# Side-chain replacements in a minibinder against a cupin domain protein

The target was a cupin domain-containing protein from *Microbispora rosea*, and the sequence used may represent a single domain of it.

Target sequence: MALDVAACADIIHAVGVWQHGPGVSTDTEADEVFVVLRGSATIEVENGPVLDVGPGDVVLMPGGARTVWTVHETLRKVYAVRP

The binding site was largely hydrophobic. It included the target's strand residues Val33, Val35, Leu37, Leu51, Val58, Leu60 and Val78, together with an N-terminal loop and the charged residues Asp57 and Arg82.

Starting minibinder, 94 residues: MKIEKVVEDGGVYLFRIELDEPYENLYNFIAQLALIIYLYENGLNDLLDELPEDVNDIPIEYDEEKGEVKITFKGKEFVFKKEFLEKFIKAILQ

Computed backbone of the complex, before any changes:
Amino acid sequence: MALDVAACADIIHAVGVWQHGPGVSTDTEADEVFVVLRGSATIEVENGPVLDVGPGDVVLMPGGARTVWTVHETLRKVYAVRP
Amino acid sequence: MKIEKVVEDGGVYLFRIELDEPYENLYNFIAQLALIIYLYENGLNDLLDELPEDVNDIPIEYDEEKGEVKITFKGKEFVFKKEFLEKFIKAILQ
Repeated sequence: MALDVAACADIIHAVGVWQHGPGVSTDTEADEVFVVLRGSATIEVENGPVLDVGPGDVVLMPGGARTVWTVHETLRKVYAVRP
Repeated sequence: MKIEKVVEDGGVYLFRIELDEPYENLYNFIAQLALIIYLYENGLNDLLDELPEDVNDIPIEYDEEKGEVKITFKGKEFVFKKEFLEKFIKAILQ
């Protein structure tokens, strides 16, 4: 049984690149998947886990999650946002 | 390529993936990422949890003339357009 590639395209609404230099910032996350390409950060998810991320890490994040990002080294990620 | 599920808590997942290989392995990585996204988005968490630690064990077939990538996983076939995967690849290589 094969599933159509069109279903994947319908799920992944937008693809982008995000970069942030060292520092602390807060965010309300979209319902997204992202891949860290370089850099490092600690992400504190409100009422959730604390993530230590670096190159090659893939994060699946539910929409509406409130986060605190402590970026240790300039972090670059590719992300995909669901509708 | 190796994949490790490091965190699963409250709908948040962290997968750690080692990407040490040439562009062919990058295509494999992006194809596996597309599979992971599809499984997550369609609520197929049981299949998501069954991903092997060594994702190279998952058969991937490339059809360059159709512009399609086919992944066979747990007796099912998942077909993704190469054009979509190339958006990720170009963004990653930038």

The binder's second strand paired with the target backbone from Gly56 to Leu60, its first and third helices covered hydrophobic strand residues, and its fifth strand met the N-terminal loop. All structures, and all gains or losses of binding, were computed rather than measured. Each variant was made from, and compared with, the parent sequence, meaning the best design up to that point.

## L14K

Binder Leu14, in the second strand, rested against target Asp57. With lysine in its place, predicted binding deteriorated relative to the parent sequence, and leucine was kept.

The variant could not be placed reliably on the target. Although lysine might have paired with the aspartate, the surrounding target surface was mostly nonpolar and probably suited a charge poorly.

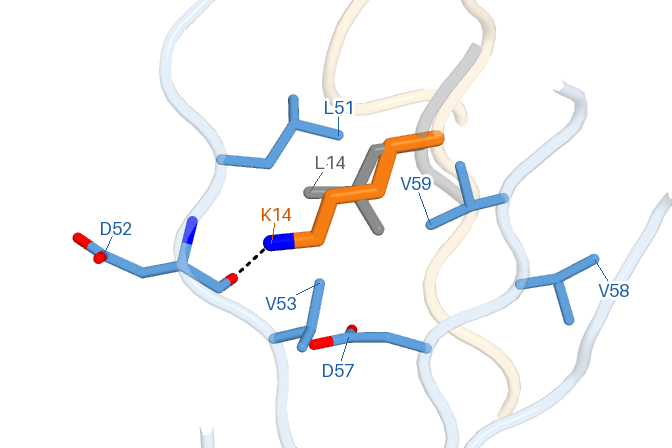
L14K near target Leu51, Asp57 and Val59, with the old side chain in gray, the new one in orange and target residues in blue. The close-ups each come from a single predicted structure, whose polar contacts are dashed; a bond that most other predictions lack is treated as absent in the text.

## Y40L

Binder Tyr40, in the first helix, lay against target Leu60. With Y40L, the modelled complex seemed more loosely bound, and the replacement was dropped.

The new leucine still touched target Leu60, but binder Phe15 no longer did. The tyrosine ring may have helped organize the packing around that target residue.

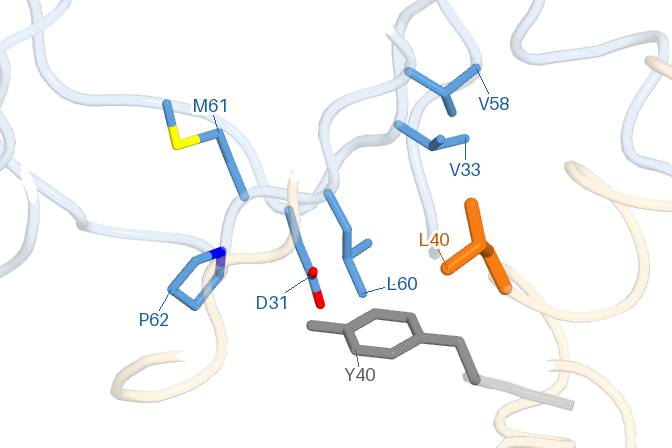
Y40L beside target Leu60, Met61 and Pro62.

## Y13Q

Binder Tyr13, in the second strand, met target Leu60 through both backbone hydrogen bonding and packing. For Y13Q, the prediction was weaker binding, so the parent sequence stood.

No dependable bound arrangement emerged. Glutamine has the same backbone groups as tyrosine, so the loss of the ring's nonpolar surface was the likelier cause.

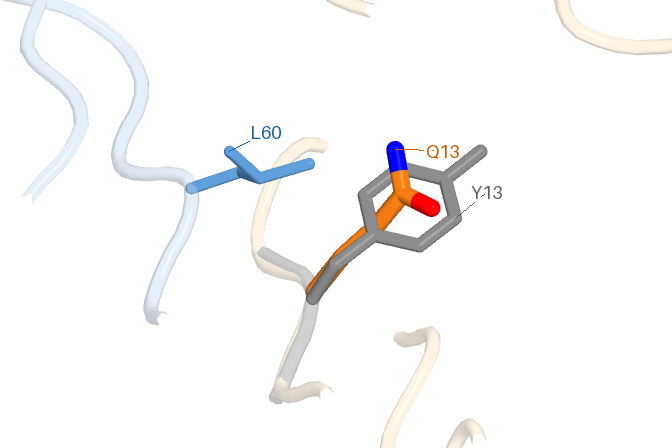
Y13Q beside target Leu60.

## L14F

Binder Leu14, which contacted target Asp57, was replaced by phenylalanine. With L14F in place, the binder was predicted to bind far worse, and the variant was discarded.

Its position on the target was uncertain. Since phenylalanine is also hydrophobic, the result suggested a problem of shape, with a rigid ring fitting poorly beside the paired strands.

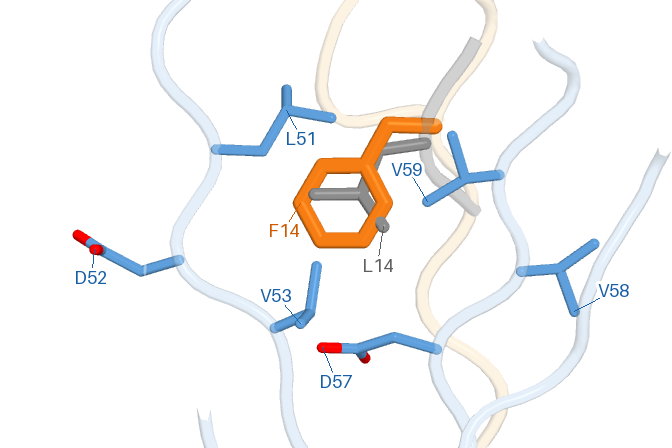
L14F near target Leu51, Val53 and Asp57.

## L14F+K81Y

This variant combined phenylalanine at binder Leu14, next to target Asp57, with tyrosine at binder Lys81, a fifth-strand residue touching target Val5. It was expected to bind less tightly than the parent sequence and was not kept.

The predicted loss was smaller than for L14F alone, so K81Y may have offset some of it. Without a trustworthy model of the complex, no contact could explain the difference.

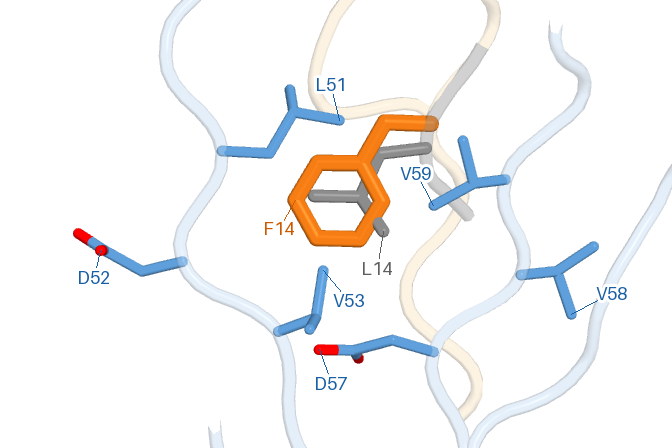
The L14F replacement of this pair, near target Leu51, Asp57 and Val59.

## A91S

Binder Ala91, in the third helix, sat against target Val78. On replacement by serine, computed binding deteriorated, and alanine stayed.

The new contacts could not be established. Serine adds little bulk, so the cost plausibly came from bringing a hydroxyl against a side chain that cannot hydrogen-bond.

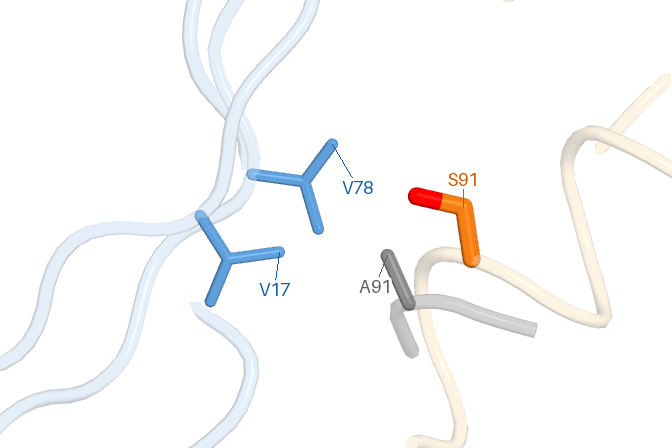
A91S beside target Val17 and Val78.

## Y13W

Binder Tyr13, paired with and packed against target Leu60, was replaced by tryptophan. With Y13W, the modelled complex seemed more tightly bound, and this variant became the parent sequence.

Trp13 preserved both interactions, and its broader ring may have covered the target leucine better. Elsewhere, binder Leu19 reached target Gly56, binder Lys76 formed a salt bridge with target Asp4, and binder Glu77 made a backbone hydrogen bond with target Ala6. Binder Val79 and Phe80 lost their respective contacts with target Val5 and Cys8.

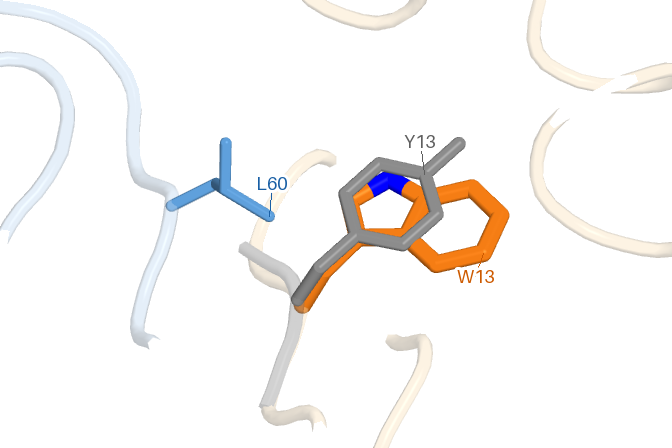
Y13W beside target Leu60.

## I37V

In the new parent sequence, binder Ile37 of the first helix touched target Ile11 and Val33. For I37V, the prediction was much weaker binding, and isoleucine was retained.

Valine reached the same partners, but binder Leu19 and Tyr40 parted from target Gly56 and Met61, respectively. Binder Glu41 also moved away from the like-charged target Glu32. The shorter side chain may have left the interface underfilled, although the contacts did not readily explain so large an effect.

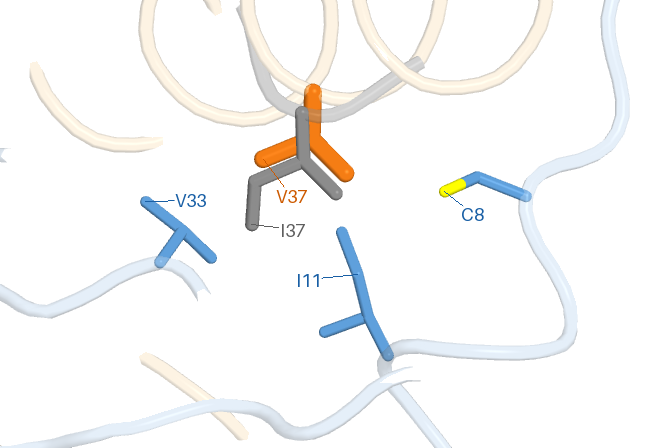
I37V among target Cys8, Ile11 and Val33.

## D9E

Binder Asp9, in the first strand, leaned on target Pro49. The D9E variant was expected to bind about as well as the parent sequence and was not adopted.

Glutamate kept both the charge and the proline contact, which probably explained the tolerance. Binder Leu19 lost contact with target Gly56, and binder Val79 with target Cys8, at no evident cost.

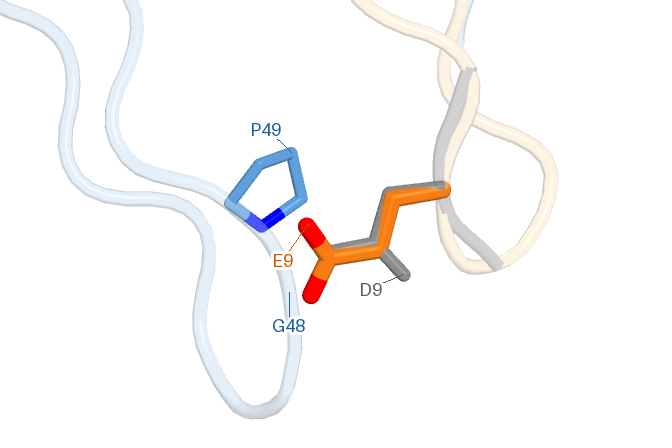
D9E beside target Gly48 and Pro49.

## F80W

Binder Phe80, in the fifth strand, lay against target Ile11. With tryptophan in its place, the binder was predicted to bind far worse, so phenylalanine remained.

Trp80 touched target Cys8 instead. Binder Phe78 lost target Ala6, binder Leu19 lost target Gly56, and binder Glu41 drew away from target Glu32, while binder Tyr40 gained a hydrogen bond to the backbone of target Met61. The larger ring probably disturbed the fit of the target's N-terminal loop.

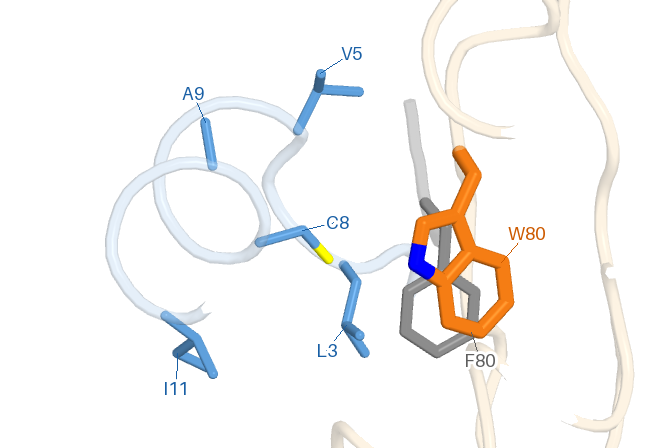
F80W near target Cys8, Ala9 and Ile11.

## I36A+F84G

Binder Ile36, in the first helix, contacted target Leu60, while binder Phe84, in the third, contacted target Ile11 and Ile12. When they became alanine and glycine, predicted binding improved, and both replacements entered the parent sequence.

Ala36 had no persistent target contact, and Gly84 only grazed target Ile12. Binder Ile17 gained packing against target Gly56, and binder Leu19 against target Leu37 and Pro55. Binder Phe29 and Leu33 left target Val35, and the latter also left target Val58. Removing bulk may have let the partners settle differently, but neither replacement was tested alone.

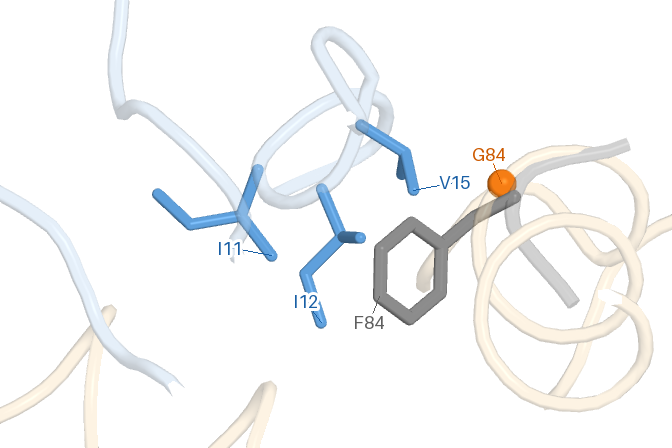
The F84G replacement of this pair, near target Ile11, Ile12 and Val15.

## K81R+I92K

Binder Lys81 now made a backbone hydrogen bond with target Ala9 and touched target Asp10, while binder Ile92, in the third helix, met target Val35 and Leu37. With K81R+I92K, the modelled complex seemed much more loosely bound, and the pair was rejected.

No reliable binding geometry was found. A charge on a hydrophobic patch was a plausible cause, but the two replacements' effects could not be separated.

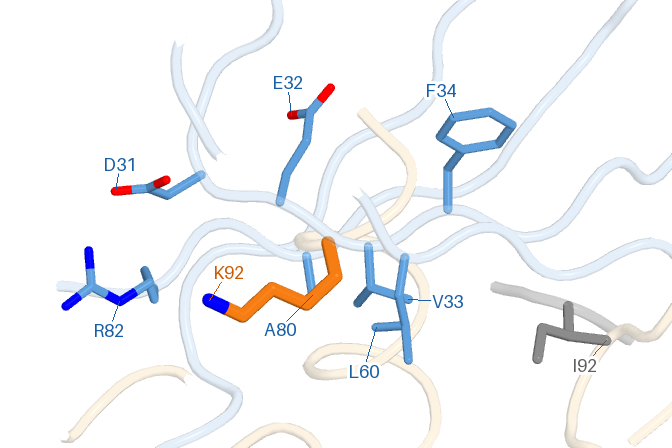
I92K, with the variant laid onto the parent's pose, shown with target Val33, Phe34, Leu60 and Arg82.

## R16F

Binder Arg16, in the second strand, formed a salt bridge with target Asp57. For R16F, the prediction was greatly weakened binding, and arginine was kept.

The complex could not be modelled with confidence. Phenylalanine cannot form a salt bridge, so it probably left the target aspartate without a charged partner.

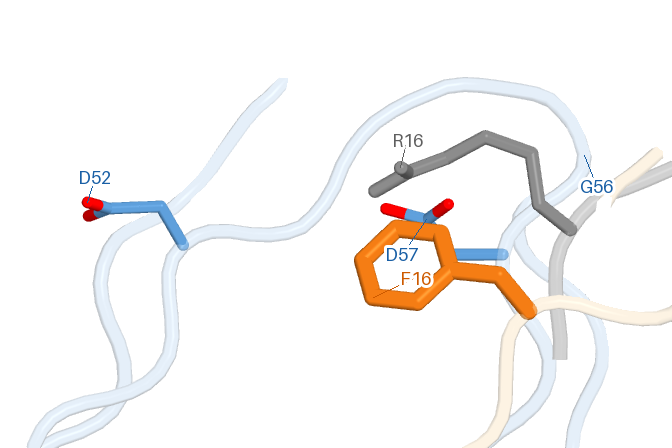
R16F near target Asp52, Gly56 and Asp57.

## I92L

Binder Ile92, against target Val35 and Leu37, was replaced by its isomer leucine. With I92L in place, the binder was predicted to bind far worse, and the parent sequence was unchanged.

The variant had no well-defined placement. As both variants lacking Ile92 fared badly, this position may have depended on isoleucine's particular branching as well as its hydrophobicity.

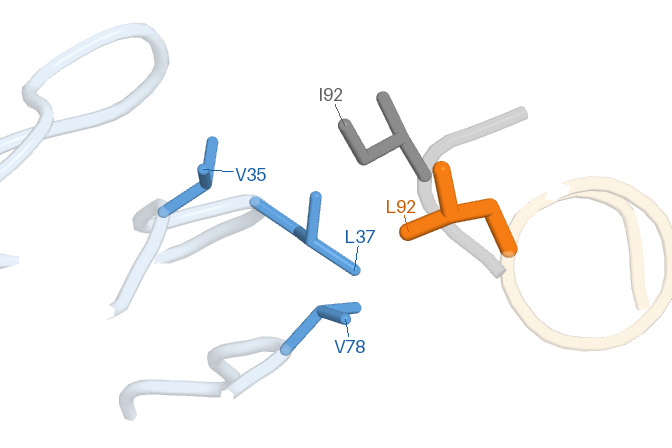
I92L, with the variant laid onto the parent's pose, near target Val35, Leu37 and Val78.

## L33V+Y38N

In the first helix, binder Leu33 now contacted target Leu60, and binder Tyr38 just brushed target Ile11. The L33V+Y38N variant was expected to bind much less tightly than the parent sequence and was set aside.

Its contacts remained uncertain. Both replacements removed nonpolar surface and introduced residues of lower helix propensity, so either could have contributed.

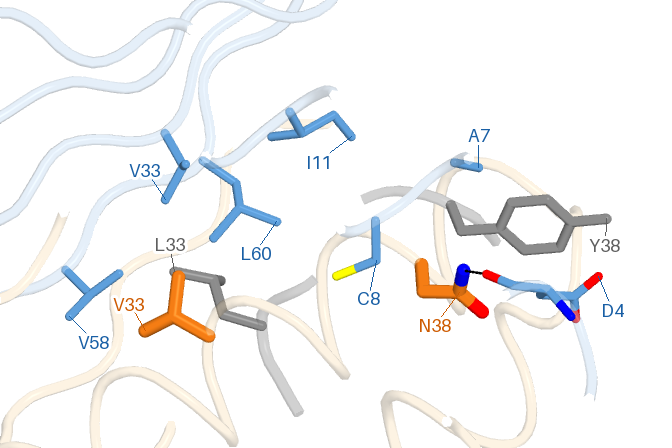
L33V+Y38N near target Ala7, Ile11, Val58 and Leu60.

## E41K

Binder Glu41, in the first helix, formed a salt bridge with target Arg82. On replacement by lysine, predicted binding improved, and the change was carried forward.

Lys41 lay against target Arg82 despite their like charges, and binder Tyr40 gained contacts with target Leu60 and Met61. That packing may have outweighed the lost salt bridge, since the local charges did not explain the result.

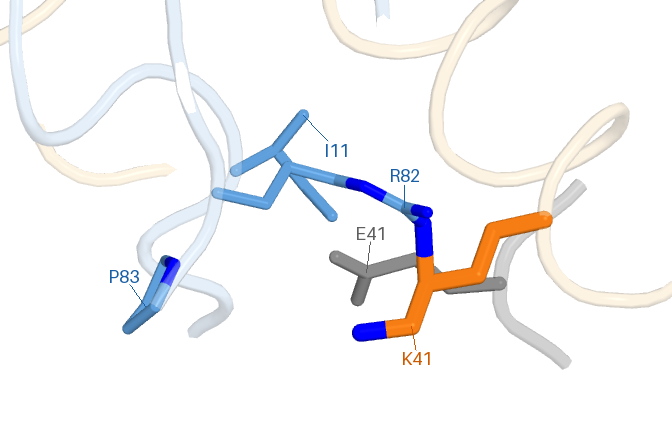
E41K near target Ile11, Arg82 and Pro83.

## Y13W+I36A+E41K+F84G

The best design carried these four replacements. It was predicted to bind far better than the starting minibinder, and its interface was modelled with confidence.

Final sequence: MKIEKVVEDGGVWLFRIELDEPYENLYNFIAQLALAIYLYKNGLNDLLDELPEDVNDIPIEYDEEKGEVKITFKGKEFVFKKEGLEKFIKAILQ

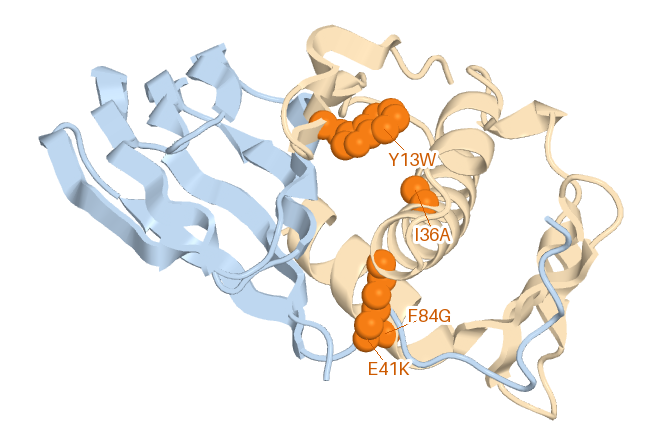
The whole final complex, with the target in pale blue, the binder in pale orange and the side chains that differ from the start as orange spheres.

The predictions favored a binder that paired its second strand with target Gly56 to Leu60 and surrounded that pairing with closely fitted hydrophobic side chains. Along this binder strand, they preferred a large aromatic at position 13, with tryptophan the best tried, leucine over lysine or phenylalanine at 14, and arginine at 16 opposite target Asp57.

In the binder's helices, they favored Ile37 against target Ile11 and Val33, Tyr40 over target Leu60 and Met61, Ala91 against target Val78, and Ile92 against target Leu37. Binder Phe80 suited the target's N-terminal loop. Binder Phe88 also lay in a broad hydrophobic patch, although it was never varied. Small residues were favored at binder positions 36 and 84 as a pair, lysine was preferred to glutamate at 41, and position 9 accepted either acidic residue.

The predictions argued against placing polar groups at the tested hydrophobic contacts or giving up the salt bridge to target Asp57. They also argued against treating similar hydrophobic residues as interchangeable, since I37V, F80W and I92L each brought a large loss of computed binding.